The binder covers a mostly helical surface on a bacterial STAS domain-containing protein, where nonpolar side chains lie among polar and charged ones. All structures and outcomes here are computed, so every statement about binding is a prediction, not a measurement.

Target sequence: MQKYQLPHHLTFNNIKVVYQEVVALIHQGDALEISFDYIDTPNTLCSAFILACIKVSKAHHKKIFFVHVPKGVFVLLEHQDLISVVEGYCS

Starting binder, an 87-residue minibinder: MEEEEVKKAAKKIAKKFGKSEEELEKILKEAIKHMDNPNGKAFLKKVAKASKLKKKSERKKLLKEYLEEVDDIYAAAGFNKVFKLID

Each variant is made from, and compared with, the best design so far, called the reference. Swaps are always in the binder.

## Variant 1

Binder Glu68, in helix 4, makes a backbone hydrogen bond with target Lys55. What does E68W do?

Result: Computed binding is essentially unchanged. Trp68 keeps the bond and packs against target Ile54, Lys55 and Val85. Binder Lys60 loses its salt bridge to target Asp81, which may offset the gain.

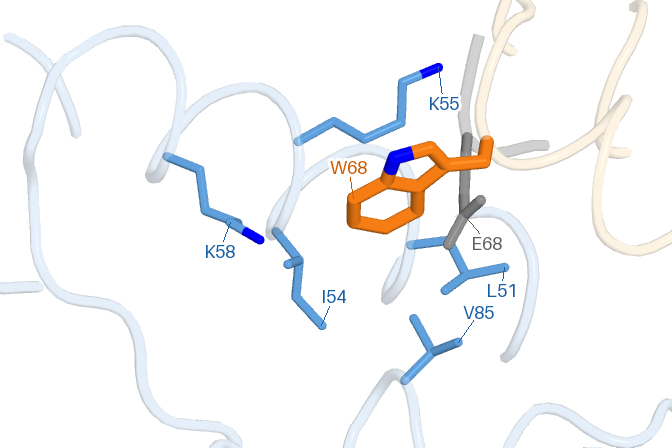
E68W near target Ile54, Lys55 and Val85, with the old side chain gray, the new one orange and target residues blue. Here and below, any dashes link polar atoms that lie close in one sampled model; the text goes by what most predictions agree on, which may be fewer bonds.

## Variant 2

Binder Leu63, also in helix 4, rests against target Gln80. How does L63R fare?

Result: The swap is predicted to be tolerated, but is not kept. Arg63 hydrogen-bonds to the backbone of target His79, apparently an even trade for the lost packing.

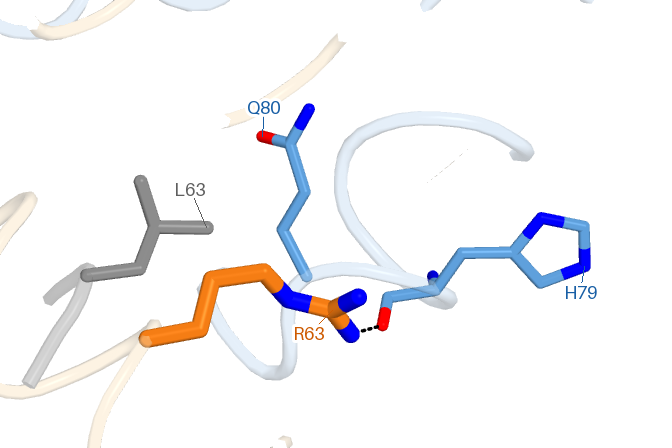
L63R beside target His79 and Gln80.

## Variant 3

Binder Asn80, in helix 5, hydrogen-bonds to target Ser47, Gln80 and the backbone of Thr44. What follows from N80F?

Result: Computed binding goes up, and this becomes the reference. Phe80 packs against target Thr44, Ser47, Ala48, Leu51 and Leu82. Covering this largely nonpolar patch probably outweighs hydrogen bonds that water could also supply.

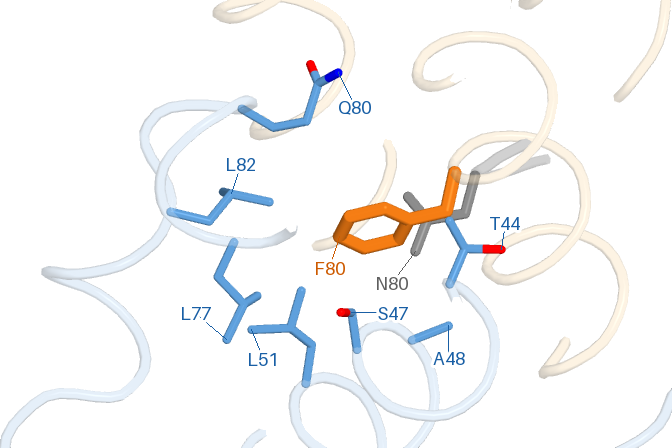
N80F among target Thr44, Ser47, Ala48, Leu51 and Leu82.

## Variant 4

Binder Glu68 bonds through its backbone to target Lys55, and binder Ala77, in helix 5, touches target Phe12 and Leu45. What does E68N + A77F do?

Result: The pair is predicted to diminish binding. Asn68 keeps the bond and Phe77 adds target Thr44, but binder Ala31 and Lys81 lose target Phe12. The ring may crowd its neighbors, though neither swap is tested alone.

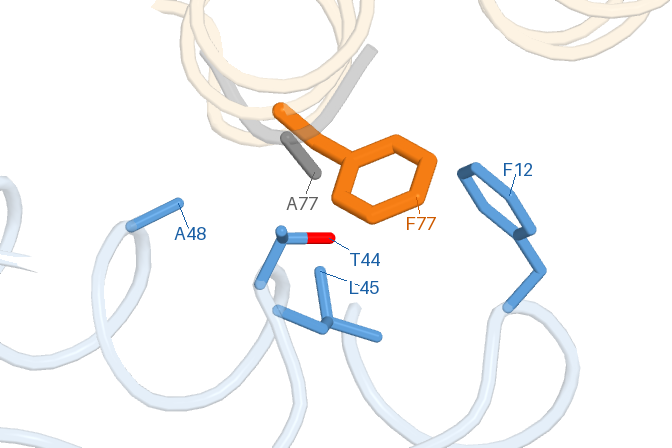
A77F with target Phe12, Thr44 and Leu45.

## Variant 5

Binder Lys60, in helix 4, forms a salt bridge with target Asp81, packs on Gln80 and hydrogen-bonds to the His79 backbone. What happens with K60L?

Result: Computed binding holds steady, and the reference stays. Leu60 retains only the packing on target Gln80, suggesting that the lysine's polar contacts add little.

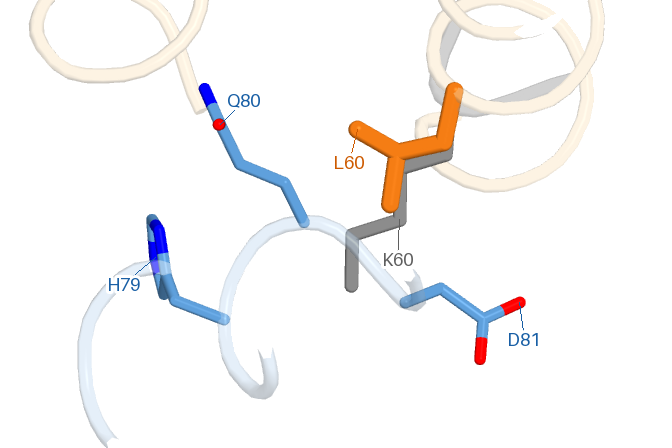
K60L near target His79, Gln80 and Asp81.

## Variant 6

Binder Glu68 meets target Lys55 through its backbone. How does the shorter acid of E68D compare?

Result: The change is predicted to be tolerated, without improving on the reference. Asp68 makes the same bond, which needs no particular side chain.

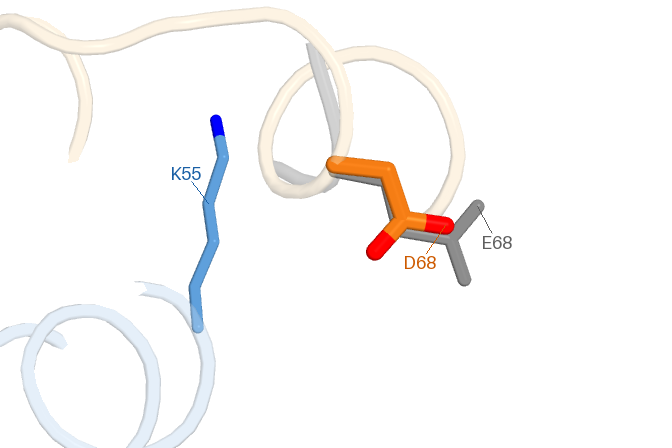
E68D beside target Lys55.

## Variant 7

Binder Ser51, in helix 3, has no steady contact with the target. What is the effect of S51A?

Result: The swap is predicted to boost binding and is carried forward. Ala51 makes no steady contact either, so the interface offers no explanation. Alanine favors helices more than serine does and may steady the binder's fold.

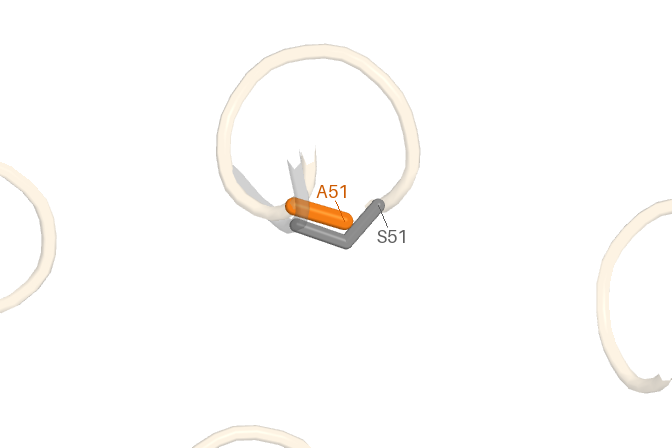
S51A, with no target residue close enough to draw.

## Variant 8

Binder Ile73, in helix 5, packs against target Ile15 and Tyr19. How does I73T fare?

Result: Computed binding goes down sharply, and the binder can no longer be placed reliably on the target. Threonine is smaller and more polar, so it probably fails to fill an important hydrophobic site.

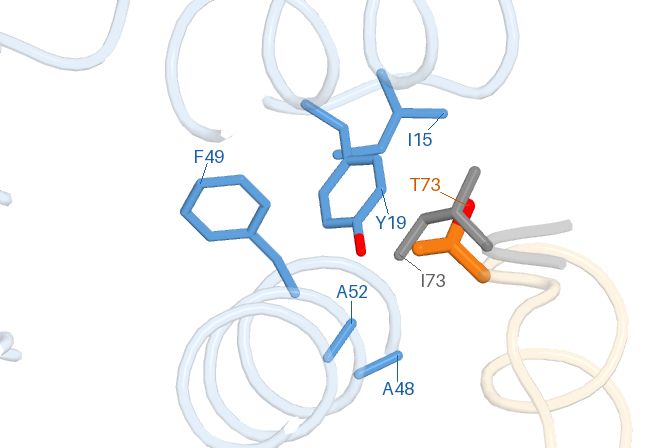
I73T near target Ile15, Tyr19 and Phe49.

## Variant 9

Binder Lys60 contacts target His79, Gln80 and Asp81. What does K60H do?

Result: Histidine is predicted to destabilize the complex, although it hydrogen-bonds to target Gln80 and Asp81. The missing salt bridge cannot be the whole reason, since leucine also lacks it and is tolerated. The contacts leave the difference unexplained.

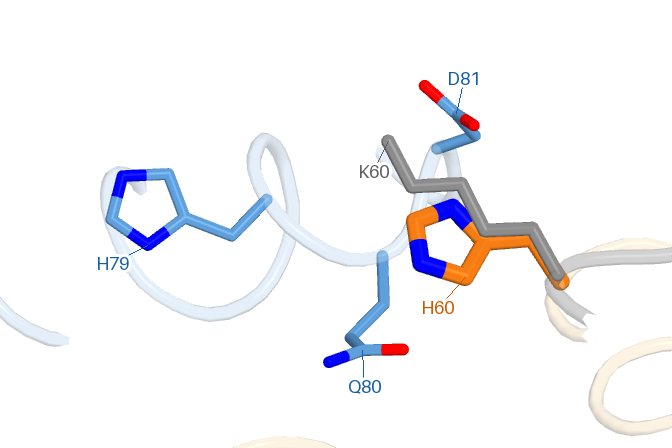
K60H beside target His79, Gln80 and Asp81.

## Variant 10

Binder Phe80 lies against target Thr44, Ser47, Ala48, Leu51 and Leu82. What comes of adding a hydroxyl with F80Y?

Result: Computed binding goes down. Tyr80 hydrogen-bonds to the backbones of target Leu76 and Leu77 but loses Ala48. Accommodating the hydroxyl may shift the ring or bury polarity at a cost the new bonds do not repay.

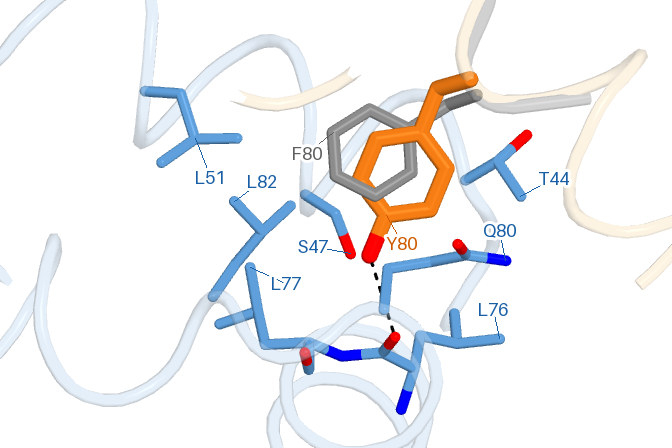
F80Y among target Ser47, Leu51, Leu76, Leu77 and Leu82.

## Variant 11

Binder Lys84, in helix 5, touches target Thr44 and Leu76. What happens with K84H?

Result: The swap is predicted to be advantageous and joins the reference. Of those partners, His84 keeps only Thr44, while binder Ile73 gains target Lys16 and binder Phe80 gains target Leu77. The benefit may come from helix 5 settling differently.

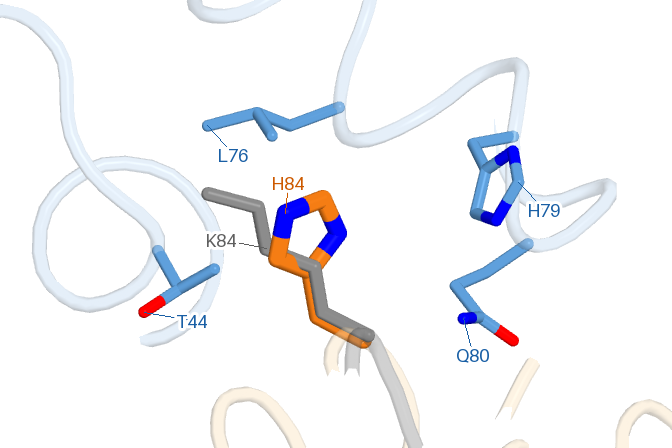
K84H near target Thr44 and Leu76.

## Variant 12

Binder Lys60 contacts target His79, Gln80 and Asp81, and binder Glu68 bonds to target Lys55. How does K60L + E68F fare?

Result: The pair is predicted to be severely damaging. Leu60 packs on target Gln80, Phe68 adds target Val85, and binder Phe83 loses a backbone bond to target Gln80. K60L alone is tolerated in an earlier reference, so suspicion falls on Phe68 or the combination, but the contacts hardly explain so large a drop.

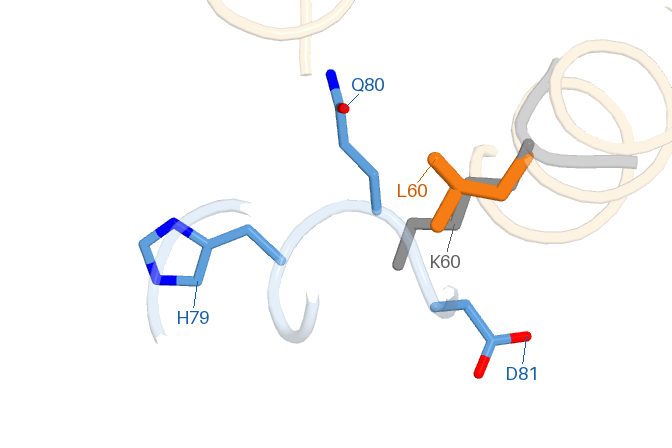
K60L with target His79, Gln80 and Asp81.

## Variant 13

Binder Glu69, at the end of helix 4, only grazes target Lys55. What does E69Y do?

Result: Tyrosine is predicted to diminish binding. It makes no better contact, and binder Glu68 loses its backbone bond to target Lys55. Removing a negative charge near that lysine may also matter.

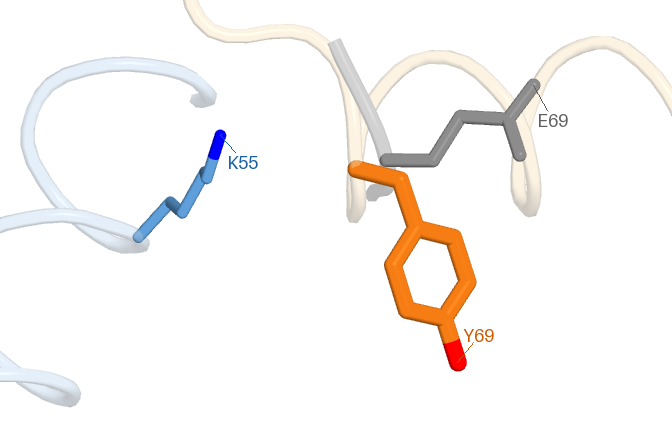
E69Y beside target Lys55.

## Variant 14

Binder His84 touches target Thr44, and the terminal binder Asp87 has a backbone-mediated hydrogen bond with target His79. What follows from H84K + D87N?

Result: Computed binding goes up, and both swaps are kept. Lys84 regains target Leu76, and Asn87 hydrogen-bonds to target Gln80. This design differs from variant 7 only by D87N, so that swap appears helpful, perhaps through the new bond or by removing a negative charge.

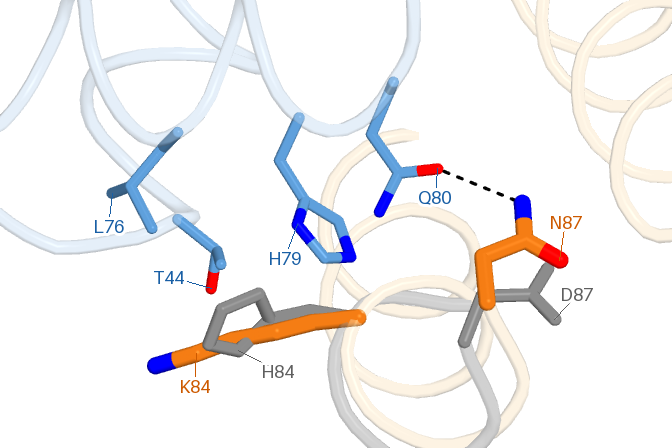
H84K + D87N near target Thr44, Leu76, His79 and Gln80.

## Variant 15

Binder Leu67, in helix 4, brushes target Leu51, Lys55 and Leu82. In binder helix 5, Tyr74 packs on target Phe12, Ile15 and Lys16, and Ala76 just reaches target Ala48. What does L67A + Y74D + A76L do?

Result: Together they are predicted to stabilize the complex, giving a new reference. Asp74 forms a salt bridge with target Lys16, Leu76 covers target Ala48 and Ala52, and Ala67 stays marginal. Binder His34 gains hydrogen bonds with target Phe12 and Lys16, while binder Lys60 loses its salt bridge. Charge pairing and fuller packing may both help, but no single swap can be credited.

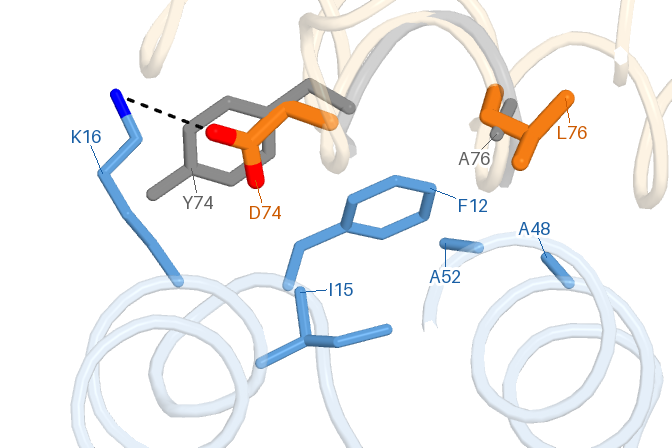
Y74D + A76L with target Phe12, Lys16, Ala48 and Ala52.

## Variant 16

Binder Phe17, in helix 1, has no steady target contact, and binder Glu68 bonds to target Lys55. What happens with F17A + E68F?

Result: Computed binding goes down, even though Phe68 keeps the bond and adds target Leu51. Ala17 stays off the interface. Losing the ring at 17 might loosen the binder's fold, or Phe68 might fit poorly.

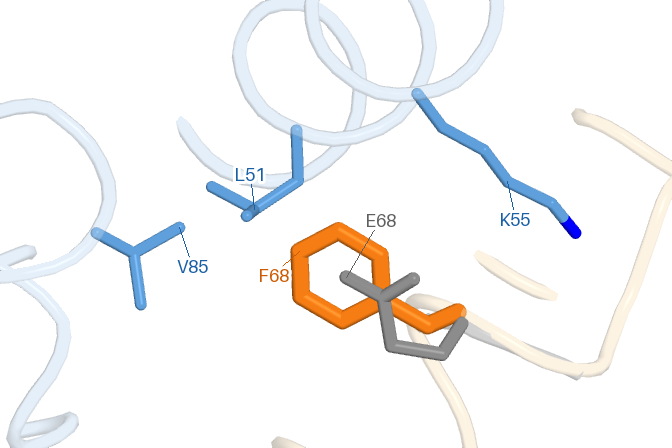
E68F near target Leu51, Lys55 and Val85.

## Variant 17

Binder Asn37, in helix 3, has no lasting contact with the target. How does N37R compare?

Result: Predicted binding is about the same, and the reference stands. Arg37 also finds no steady partner on the target, which probably explains why the added charge matters little.

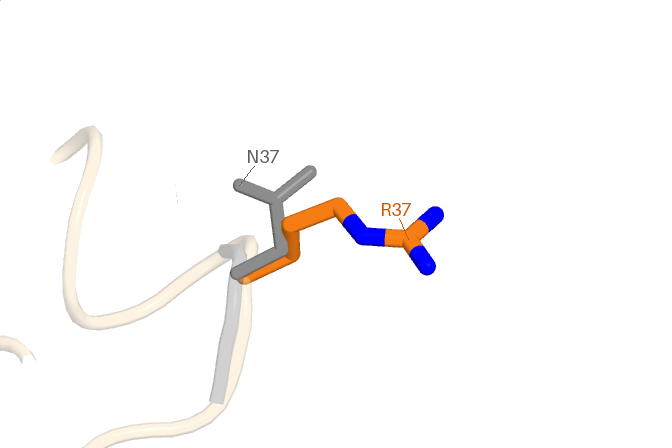
N37R, with no target residue near enough to show.

## Variant 18

Binder Glu22, in helix 2, has no steady target contact, binder Leu63 rests on target Gln80, and binder Glu68 bonds to target Lys55. What does E22K + L63F + E68F do?

Result: The set is predicted to destabilize the complex greatly, leaving no dependable arrangement from which to read contacts. The added rings might crowd helix 4, but the charge reversal could also contribute.

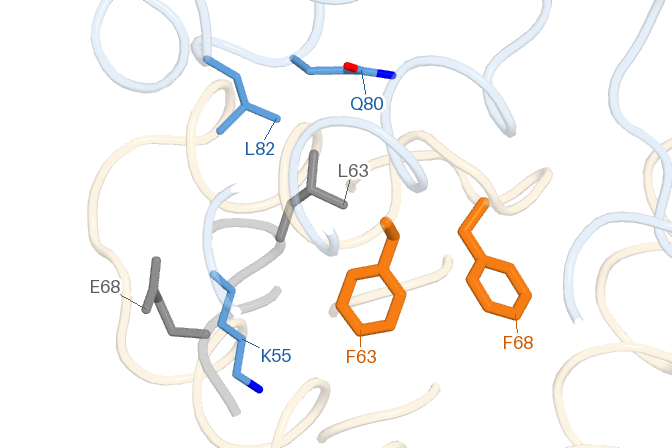
L63F + E68F laid onto the earlier design's pose, near target Lys55, Gln80 and Leu82.

## What the predictions favor

The best design is variant 15, carrying S51A + L67A + Y74D + A76L + N80F + D87N. Its modeled interface is confident, and its predicted binding is far better than that of the start.

Final sequence: MEEEEVKKAAKKIAKKFGKSEEELEKILKEAIKHMDNPNGKAFLKKVAKAAKLKKKSERKKLLKEYAEEVDDIDALAGFFKVFKLIN

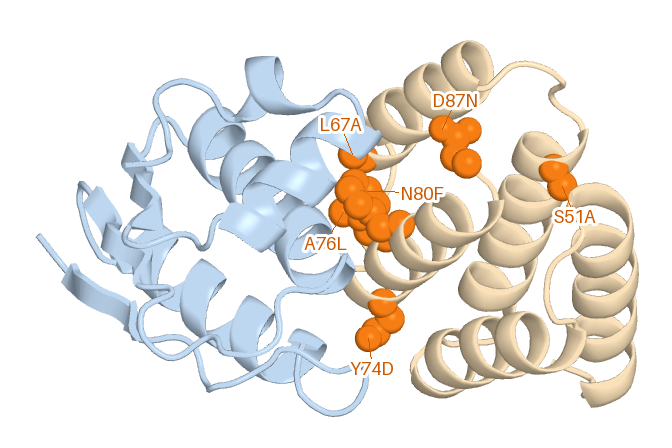
The final complex, with the target pale blue, the binder pale orange and side chains that differ from the start as orange spheres.

The predictions favor an interface built on binder helix 5, with hydrophobic isoleucine at 73 against target Ile15 and Tyr19, and phenylalanine at 80 against target Ser47, Ala48 and Leu82. As part of a jointly introduced set, they also favor leucine at 76 over target Ala48 and Ala52, and aspartate at 74 facing target Lys16. Small Ala77 joins binder Glu30, Ala31, His34 and Lys81 around target Phe12.

Target Lys55 is met by backbone bonds from binder Glu68 and Val70 and a salt bridge from binder Asp71, whereas the salt bridge to target Asp81 appears dispensable. Alanine is favored at binder position 51, off the interface, and asparagine at 87, though its bond to target Gln80 does not persist in the final model.

The predictions argue against threonine at binder position 73, asparagine or tyrosine at 80, histidine at 60 and tyrosine at 69. Phenylalanine at 68 or 77 also deserves caution, since every variant containing either has lower computed binding, although always alongside other swaps.